# Editing a minibinder against a nucleotidyltransferase

The most distinctive residue of this site was a phenylalanine on one of the target's helices, its ring cradled between two helices of the binder. The target was a nucleotidyltransferase from the Bacteroidota/Chlorobiota group, possibly a single domain of it, and the binder was 63 residues long. Every structure and every verdict on binding here came from computation rather than experiment.

Target sequence: MDKKYALNIAKRFSAEIKNIISAENVILFGSYAKGNYHKWSDIDIAIIVKNSNFDYFDIYKKLGAITLKLDTRIEPIIMDRTKDYSGFIESIKKEGIVIRS

Starting binder: GWSFRSIIRRLARPPPGDEQFLRQLYRASREEGIPLEEAKQYLSPEQRRRFEEVVREAERAAQ

Predicted starting complex, target first:
Amino acid sequence: MDKKYALNIAKRFSAEIKNIISAENVILFGSYAKGNYHKWSDIDIAIIVKNSNFDYFDIYKKLGAITLKLDTRIEPIIMDRTKDYSGFIESIKKEGIVIRS
Amino acid sequence: GWSFRSIIRRLARPPPGDEQFLRQLYRASREEGIPLEEAKQYLSPEQRRRFEEVVREAERAAQ
Repeated sequence: MDKKYALNIAKRFSAEIKNIISAENVILFGSYAKGNYHKWSDIDIAIIVKNSNFDYFDIYKKLGAITLKLDTRIEPIIMDRTKDYSGFIESIKKEGIVIRS
Repeated sequence: GWSFRSIIRRLARPPPGDEQFLRQLYRASREEGIPLEEAKQYLSPEQRRRFEEVVREAERAAQ
């Protein structure tokens, strides 16, 4: 359970969501991206979208099903780039590891 | 998948700060039979005020 594993899981997750949501960017962030993870750390994955013209509850149900298939430590977060997250998107882009751009 | 409570907990991290999310929360809460007071636990004070407006509007339109 190391950074190489988290990168592989993030790439597989990115591939699995292509038919569910139109992501502009997929970014691994948090403890695995920073290298300060432990065995219970979440695998934090940001999904940046152009707009949120979808039902969040429907999409998150589908994301939950994918995490059961791949790794239950995956914690996906959808963020609409047109909305204000107080600089969180910019921080993730600066400090995270881009999986898909 | 994830239950309603798991989904809303994840959406609060960070929560979408708009009426689209709040309207979807109201609809999902009613469909799942979840008390609105429980759904509000995940909202900031500002979001709770906006959510109460969303609830009032939706219930007025349904009369």

That phenylalanine, F57, shared its helix with Y56, Y60 and K61. The binder's first helix lay against them through F4, I7 and L11, while its second reached F57 through Q24, L25 and A28. Binder W2 covered the target surface from Y60 to P76. Around the edge, binder R10, D18 and R27 formed salt bridges with target E75, K83 and D55, respectively.

Each variant was made from, and compared with, the best design so far, called the template.

## I7Y

I7Y was disfavored by the calculation. In the binder's first helix, I7 had packed against target F57, Y60 and K61. The variant had no reliable pose, so its contacts could not be read, but a long, rigid tyrosine may have been too bulky for that space.

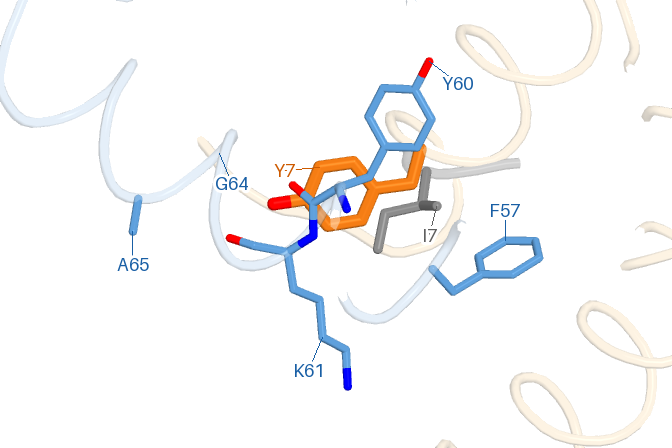
I7Y beside target F57, Y60 and K61, with the old side chain in gray, the new one in orange and target residues in blue. These views use one predicted model apiece and draw its polar contacts as dashes; the description keeps to bonds found in a majority of the models.

## I7A+R10N+R27Q

The combination I7A+R10N+R27Q was computed to be unfavorable. Alanine removed most of the side chain that had met target F57, Y60 and K61, and the neutral amides could not reproduce the salt bridges to E75 and D55. No dependable pose emerged, and any of these losses could have mattered.

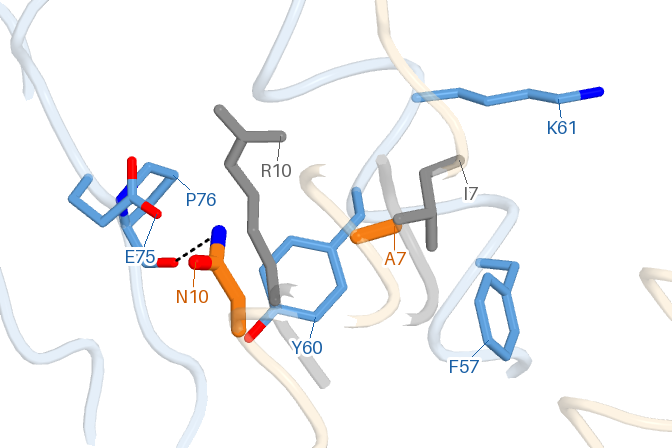
I7A and R10N near target F57, Y60, K61, E75 and P76.

## L25E

The calculation disfavored L25E. The leucine, in the binder's second helix, had rested on target F57, and the variant could not be placed with confidence. A carboxylate is costly to strip of water, which probably made it a poor neighbor for that ring.

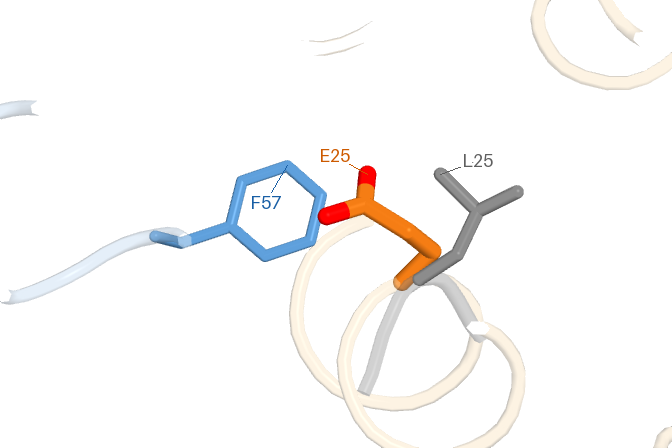
L25E near target F57, with the variant overlaid on the earlier design's pose.

## P15L

P15L was favored by the calculation and became the template. In the loop between the binder's first two helices, proline had only grazed target Y85, whereas leucine packed against it. The longer nonpolar reach, or a freer backbone, may have outweighed the lost contact between binder P14 and target F88.

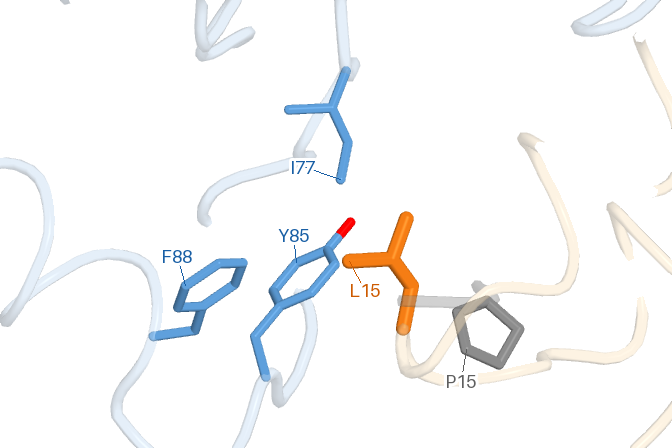
P15L near target I77, Y85 and F88.

## R10L+P16I+Q20I

R10L+P16I+Q20I came out as strongly unfavorable in the calculation, with no trustworthy pose. Binder R10 had paired with target E75, and Q20 had hydrogen-bonded to S52, K83 and the backbone of F54; P16 had no lasting contact in this template. Aliphatic side chains can supply none of those polar bonds, a plausible cause, though no edit was isolated.

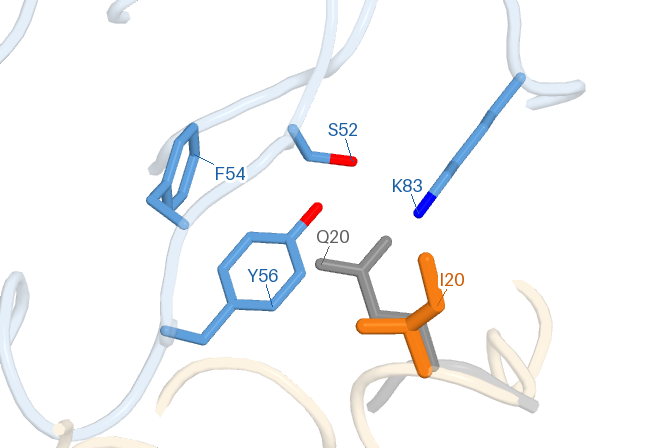
Q20I near target S52, F54, Y56 and K83, with the variant overlaid on the earlier design's pose.

## I8F

On its own, I8F was strongly disfavored by the calculation. In this template, I8 in the first helix touched target F57. Phenylalanine is ordinarily a reasonable partner for another ring, yet the variant's placement was uncertain, and the contacts did not explain why.

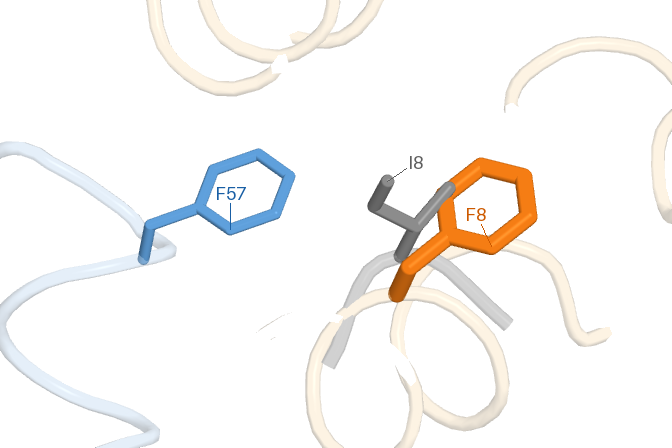
I8F beside target F57.

## I8F+L11V+P16F

I8F+L11V+P16F was computed to be highly unfavorable and yielded no credible pose. Binder L11 had spanned target Y56, F57 and Y60, which a shorter valine might struggle to do, while P16F added bulk to the loop. Since I8F had already fared badly in this template, neither companion could be blamed.

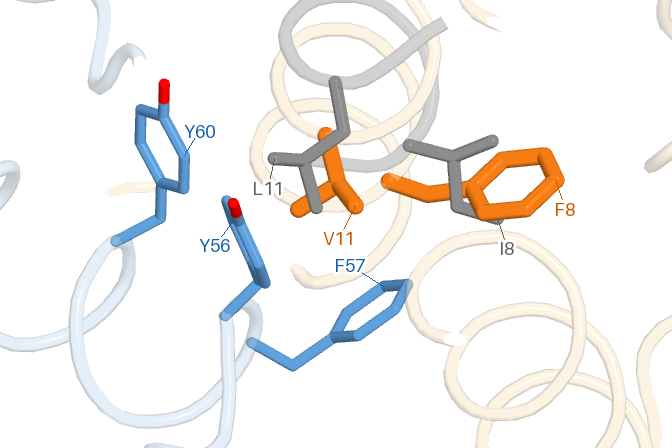
L11V and I8F beside target Y56, F57 and Y60.

## I7V+I8L+Q20K

The calculation weighed heavily against I7V+I8L+Q20K. Two edits reshaped binder side chains at target F57, and the third replaced an amide that can donate and accept hydrogen bonds with a charged donor close to target K83. Looser packing and charge repulsion were both possible, but the pose was too uncertain to distinguish them.

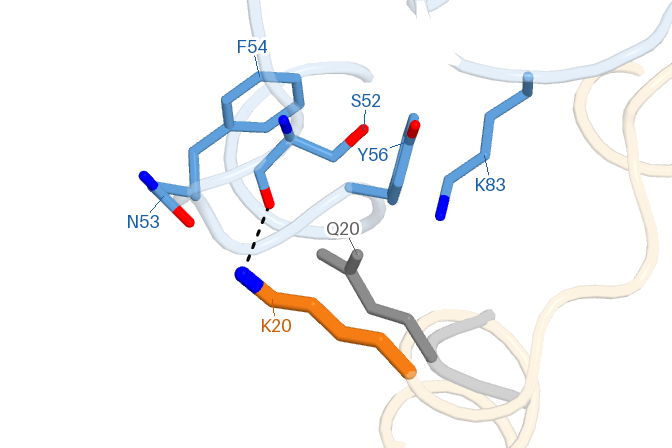
Q20K near target S52, F54, Y56 and K83.

## Q24R

Q24R was sharply disfavored by the calculation. From the second helix, Q24 had hydrogen-bonded to the backbone of target F54 and Y56 while lying against D55 and F57. Arginine gave no convincing pose, despite the nearby acid. Backbone bonds demand precise geometry, and glutamine's length and amide presumably supplied it.

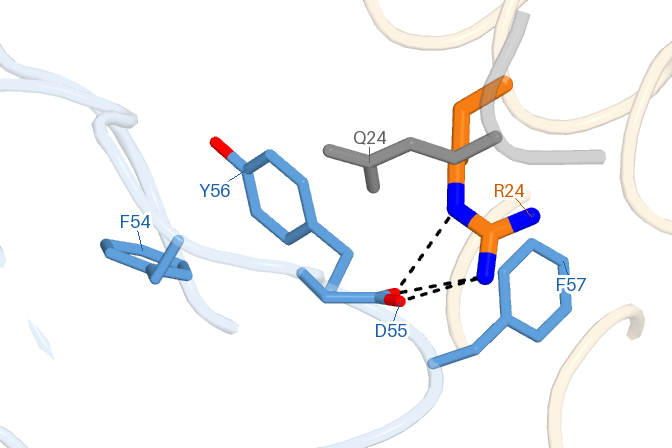
Q24R beside target F54, D55, Y56 and F57.

## I8F+P14H+I34V

I8F+P14H+I34V was computed to be highly favorable, and all three edits were carried forward. Binder F8 packed on target F57, as isoleucine had. At the end of the first helix, where P14 had lacked a stable partner, histidine reached target I77, M79 and F88. Position 34, in a loop, stayed off the interface.

Elsewhere, binder R13 paired with target D44, and P16 and F21 met Y56. Binder L15 left Y85, and Q20 lost some hydrogen bonding to S52 and F54. The histidine's added surface was a tempting explanation, but it was never introduced alone. Evidently the effect of I8F depended on the rest of the sequence.

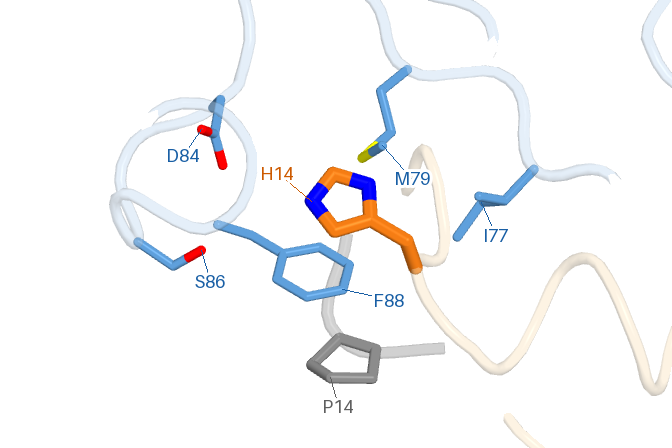
P14H near target I77, M79 and F88, with the old binder overlaid on the new pose.

## S29A

S29A was computed to be unfavorable. Neither side chain at this second-helix position held a contact with the target. Binder R13 switched from target D44 to E75, and R10 and H14 engaged Y60, while W2 lost T67 and H14 lost M79. These mixed, remote changes offered no clear explanation.

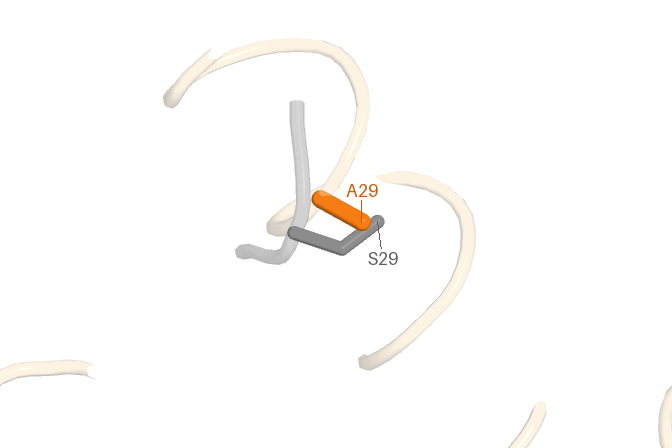
S29A, with no target residue near enough to be drawn.

## W2F+H14N+G17A

The calculation strongly disfavored W2F+H14N+G17A. Near the binder's N terminus, phenylalanine kept target Y60, G64 and P76 but missed L63 and T67, which tryptophan had covered. N14 lost I77 and merely brushed M79 and F88, and binder F21 left Y56. Loop position 17 stayed clear of the target. Shrinking two ring side chains likely cost packing, though their shares were unknown.

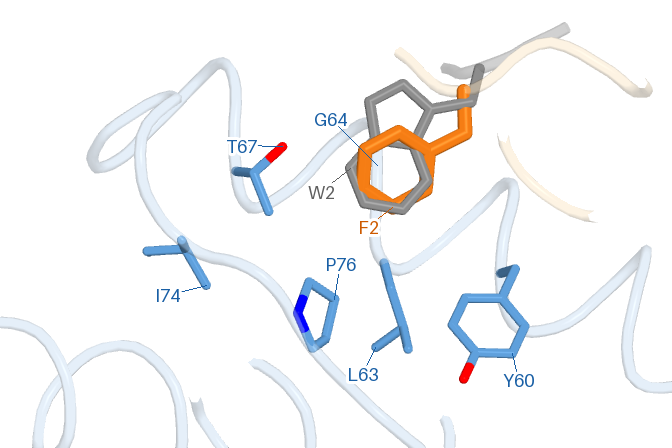
W2F beside target Y60, L63, G64, T67 and P76.

## E31K

E31K was markedly disfavored by the calculation. This second-helix position had no persistent target contact with either charge. Binder R13 again traded target D44 for E75, R10 packed on E75 and L15 on Y56, and W2 and H14 lost T67 and M79. The contacts did not account for so large an effect; altered electrostatics was one possibility.

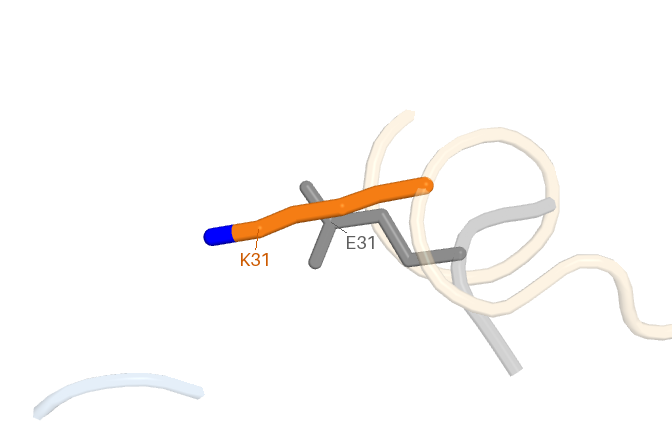
E31K, with no target residue within drawing range.

## H14P+F21N+A28L

H14P+F21N+A28L was computed to be very unfavorable. Restoring proline gave up target I77, M79 and F88, and N21 met I77 instead of Y56 and F57. L28 still touched F57, but the binder shifted: I7 left target K61, F8 left F57 and L11 left Y56. New bonds from binder Q20 to the backbone of D80 and K83 apparently did not compensate for the weakened aromatic packing.

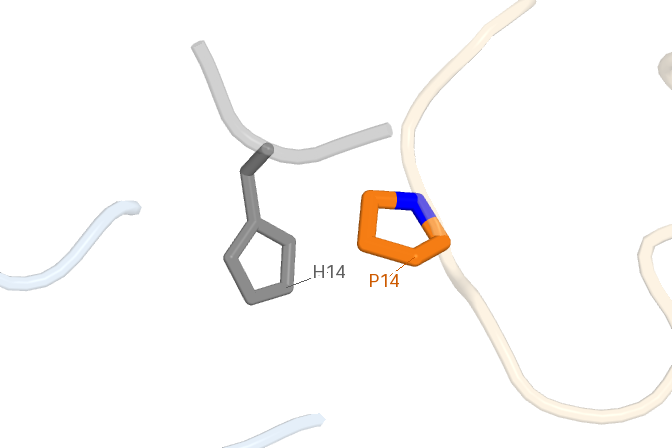
H14P, with the old binder overlaid on the new pose and no target residue close enough to show.

## L25A

The calculation favored L25A, and it joined the template. Alanine still packed on target F57, so leucine's bulk was dispensable here. Together with L25E, this suggested that the position needed nonpolar character more than size.

Binder R10 and H14 engaged target Y60 and R13 moved from D44 to E75, while H14 released M79 and F88. The same gains had accompanied the disfavored S29A, so they could not explain the outcome by themselves.

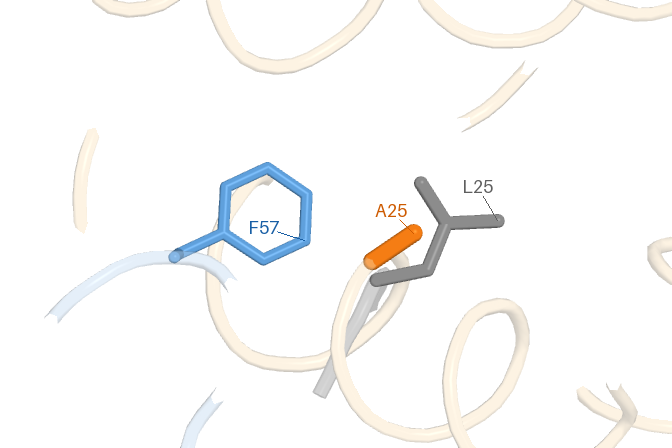
L25A beside target F57.

## D18F

D18F was heavily disfavored by the calculation. The loop aspartate had formed a salt bridge with target K83, and phenylalanine found no stable partner in its place. Binder R10 and H14 also lost their hold on Y60. The charge pair may therefore have helped seat the neighboring helix as well as the loop.

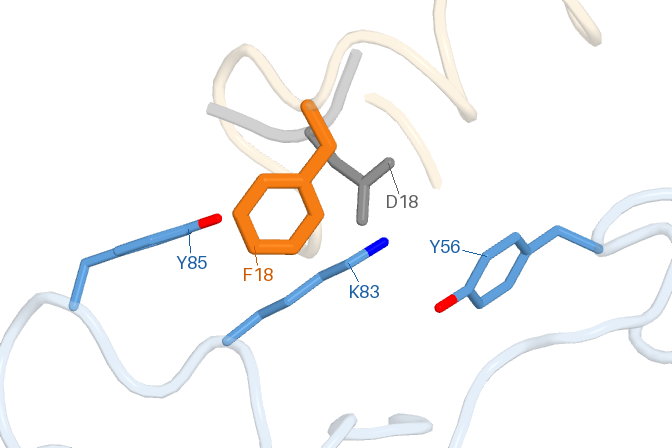
D18F near target Y56, K83 and Y85.

## F4Y+I7L+A28M

F4Y+I7L+A28M was computed to be strongly unfavorable. Binder Y4 and M28 both kept contact with target F57, but L7 lost it, retaining Y60 and K61. Binder R27 gained a salt bridge to D55, while R10 lost its packing and H14 its hydrogen bond at Y60. The fit around F57 seemed sensitive to shape, although no single edit could be held responsible.

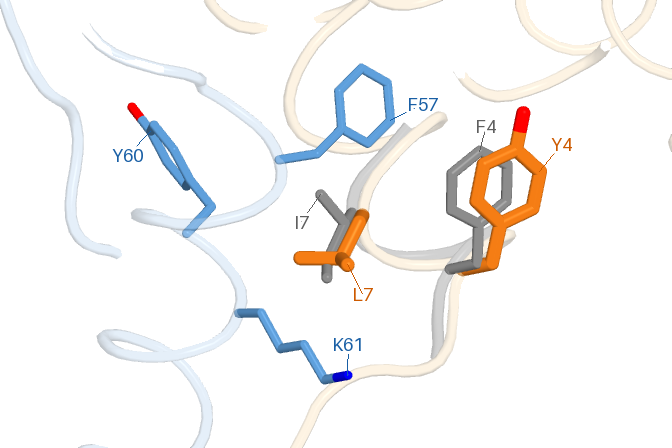
I7L and F4Y beside target F57, Y60 and K61.

## The resulting design

The best design carried I8F+P14H+P15L+L25A+I34V. The calculation favored it strongly over the start, and its predicted interface was confident.

Final binder: GWSFRSIFRRLARHLPGDEQFLRQAYRASREEGVPLEEAKQYLSPEQRRRFEEVVREAERAAQ

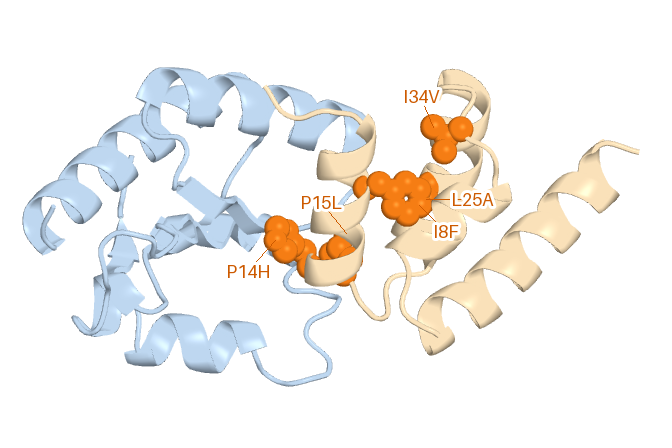
The final complex, with the target in pale blue, the binder in pale orange and side chains that differ from the start as orange spheres.

## What this target wants

The predictions favored a close-fitting nonpolar cradle for target F57, built from binder F4, I7, F8, L11, F21, A25 and A28, with L11 extending to Y56 and Y60 and L15 to Y56. Every variant that replaced I7 was disfavored, alanine sufficed at 25, and F8 was favorable only in combination. The preferred design also kept a broad tryptophan at 2, over target Y60, L63, G64 and P76, and a histidine at 14, which packed on I77 and hydrogen-bonded to Y60 and E75.

Around that core, the calculation favored glutamines at binder 20 and 24 to bond the target backbone at S52, F54 and Y56, an acid at 18 for K83, and arginines at 10 and 13 facing E75. It argued against charge at 25, tyrosine at 7, arginine at 24 and trading those polar partners for nonpolar ones. Positions away from the interface also called for care, since edits at 29 and 31 were both predicted to be unfavorable.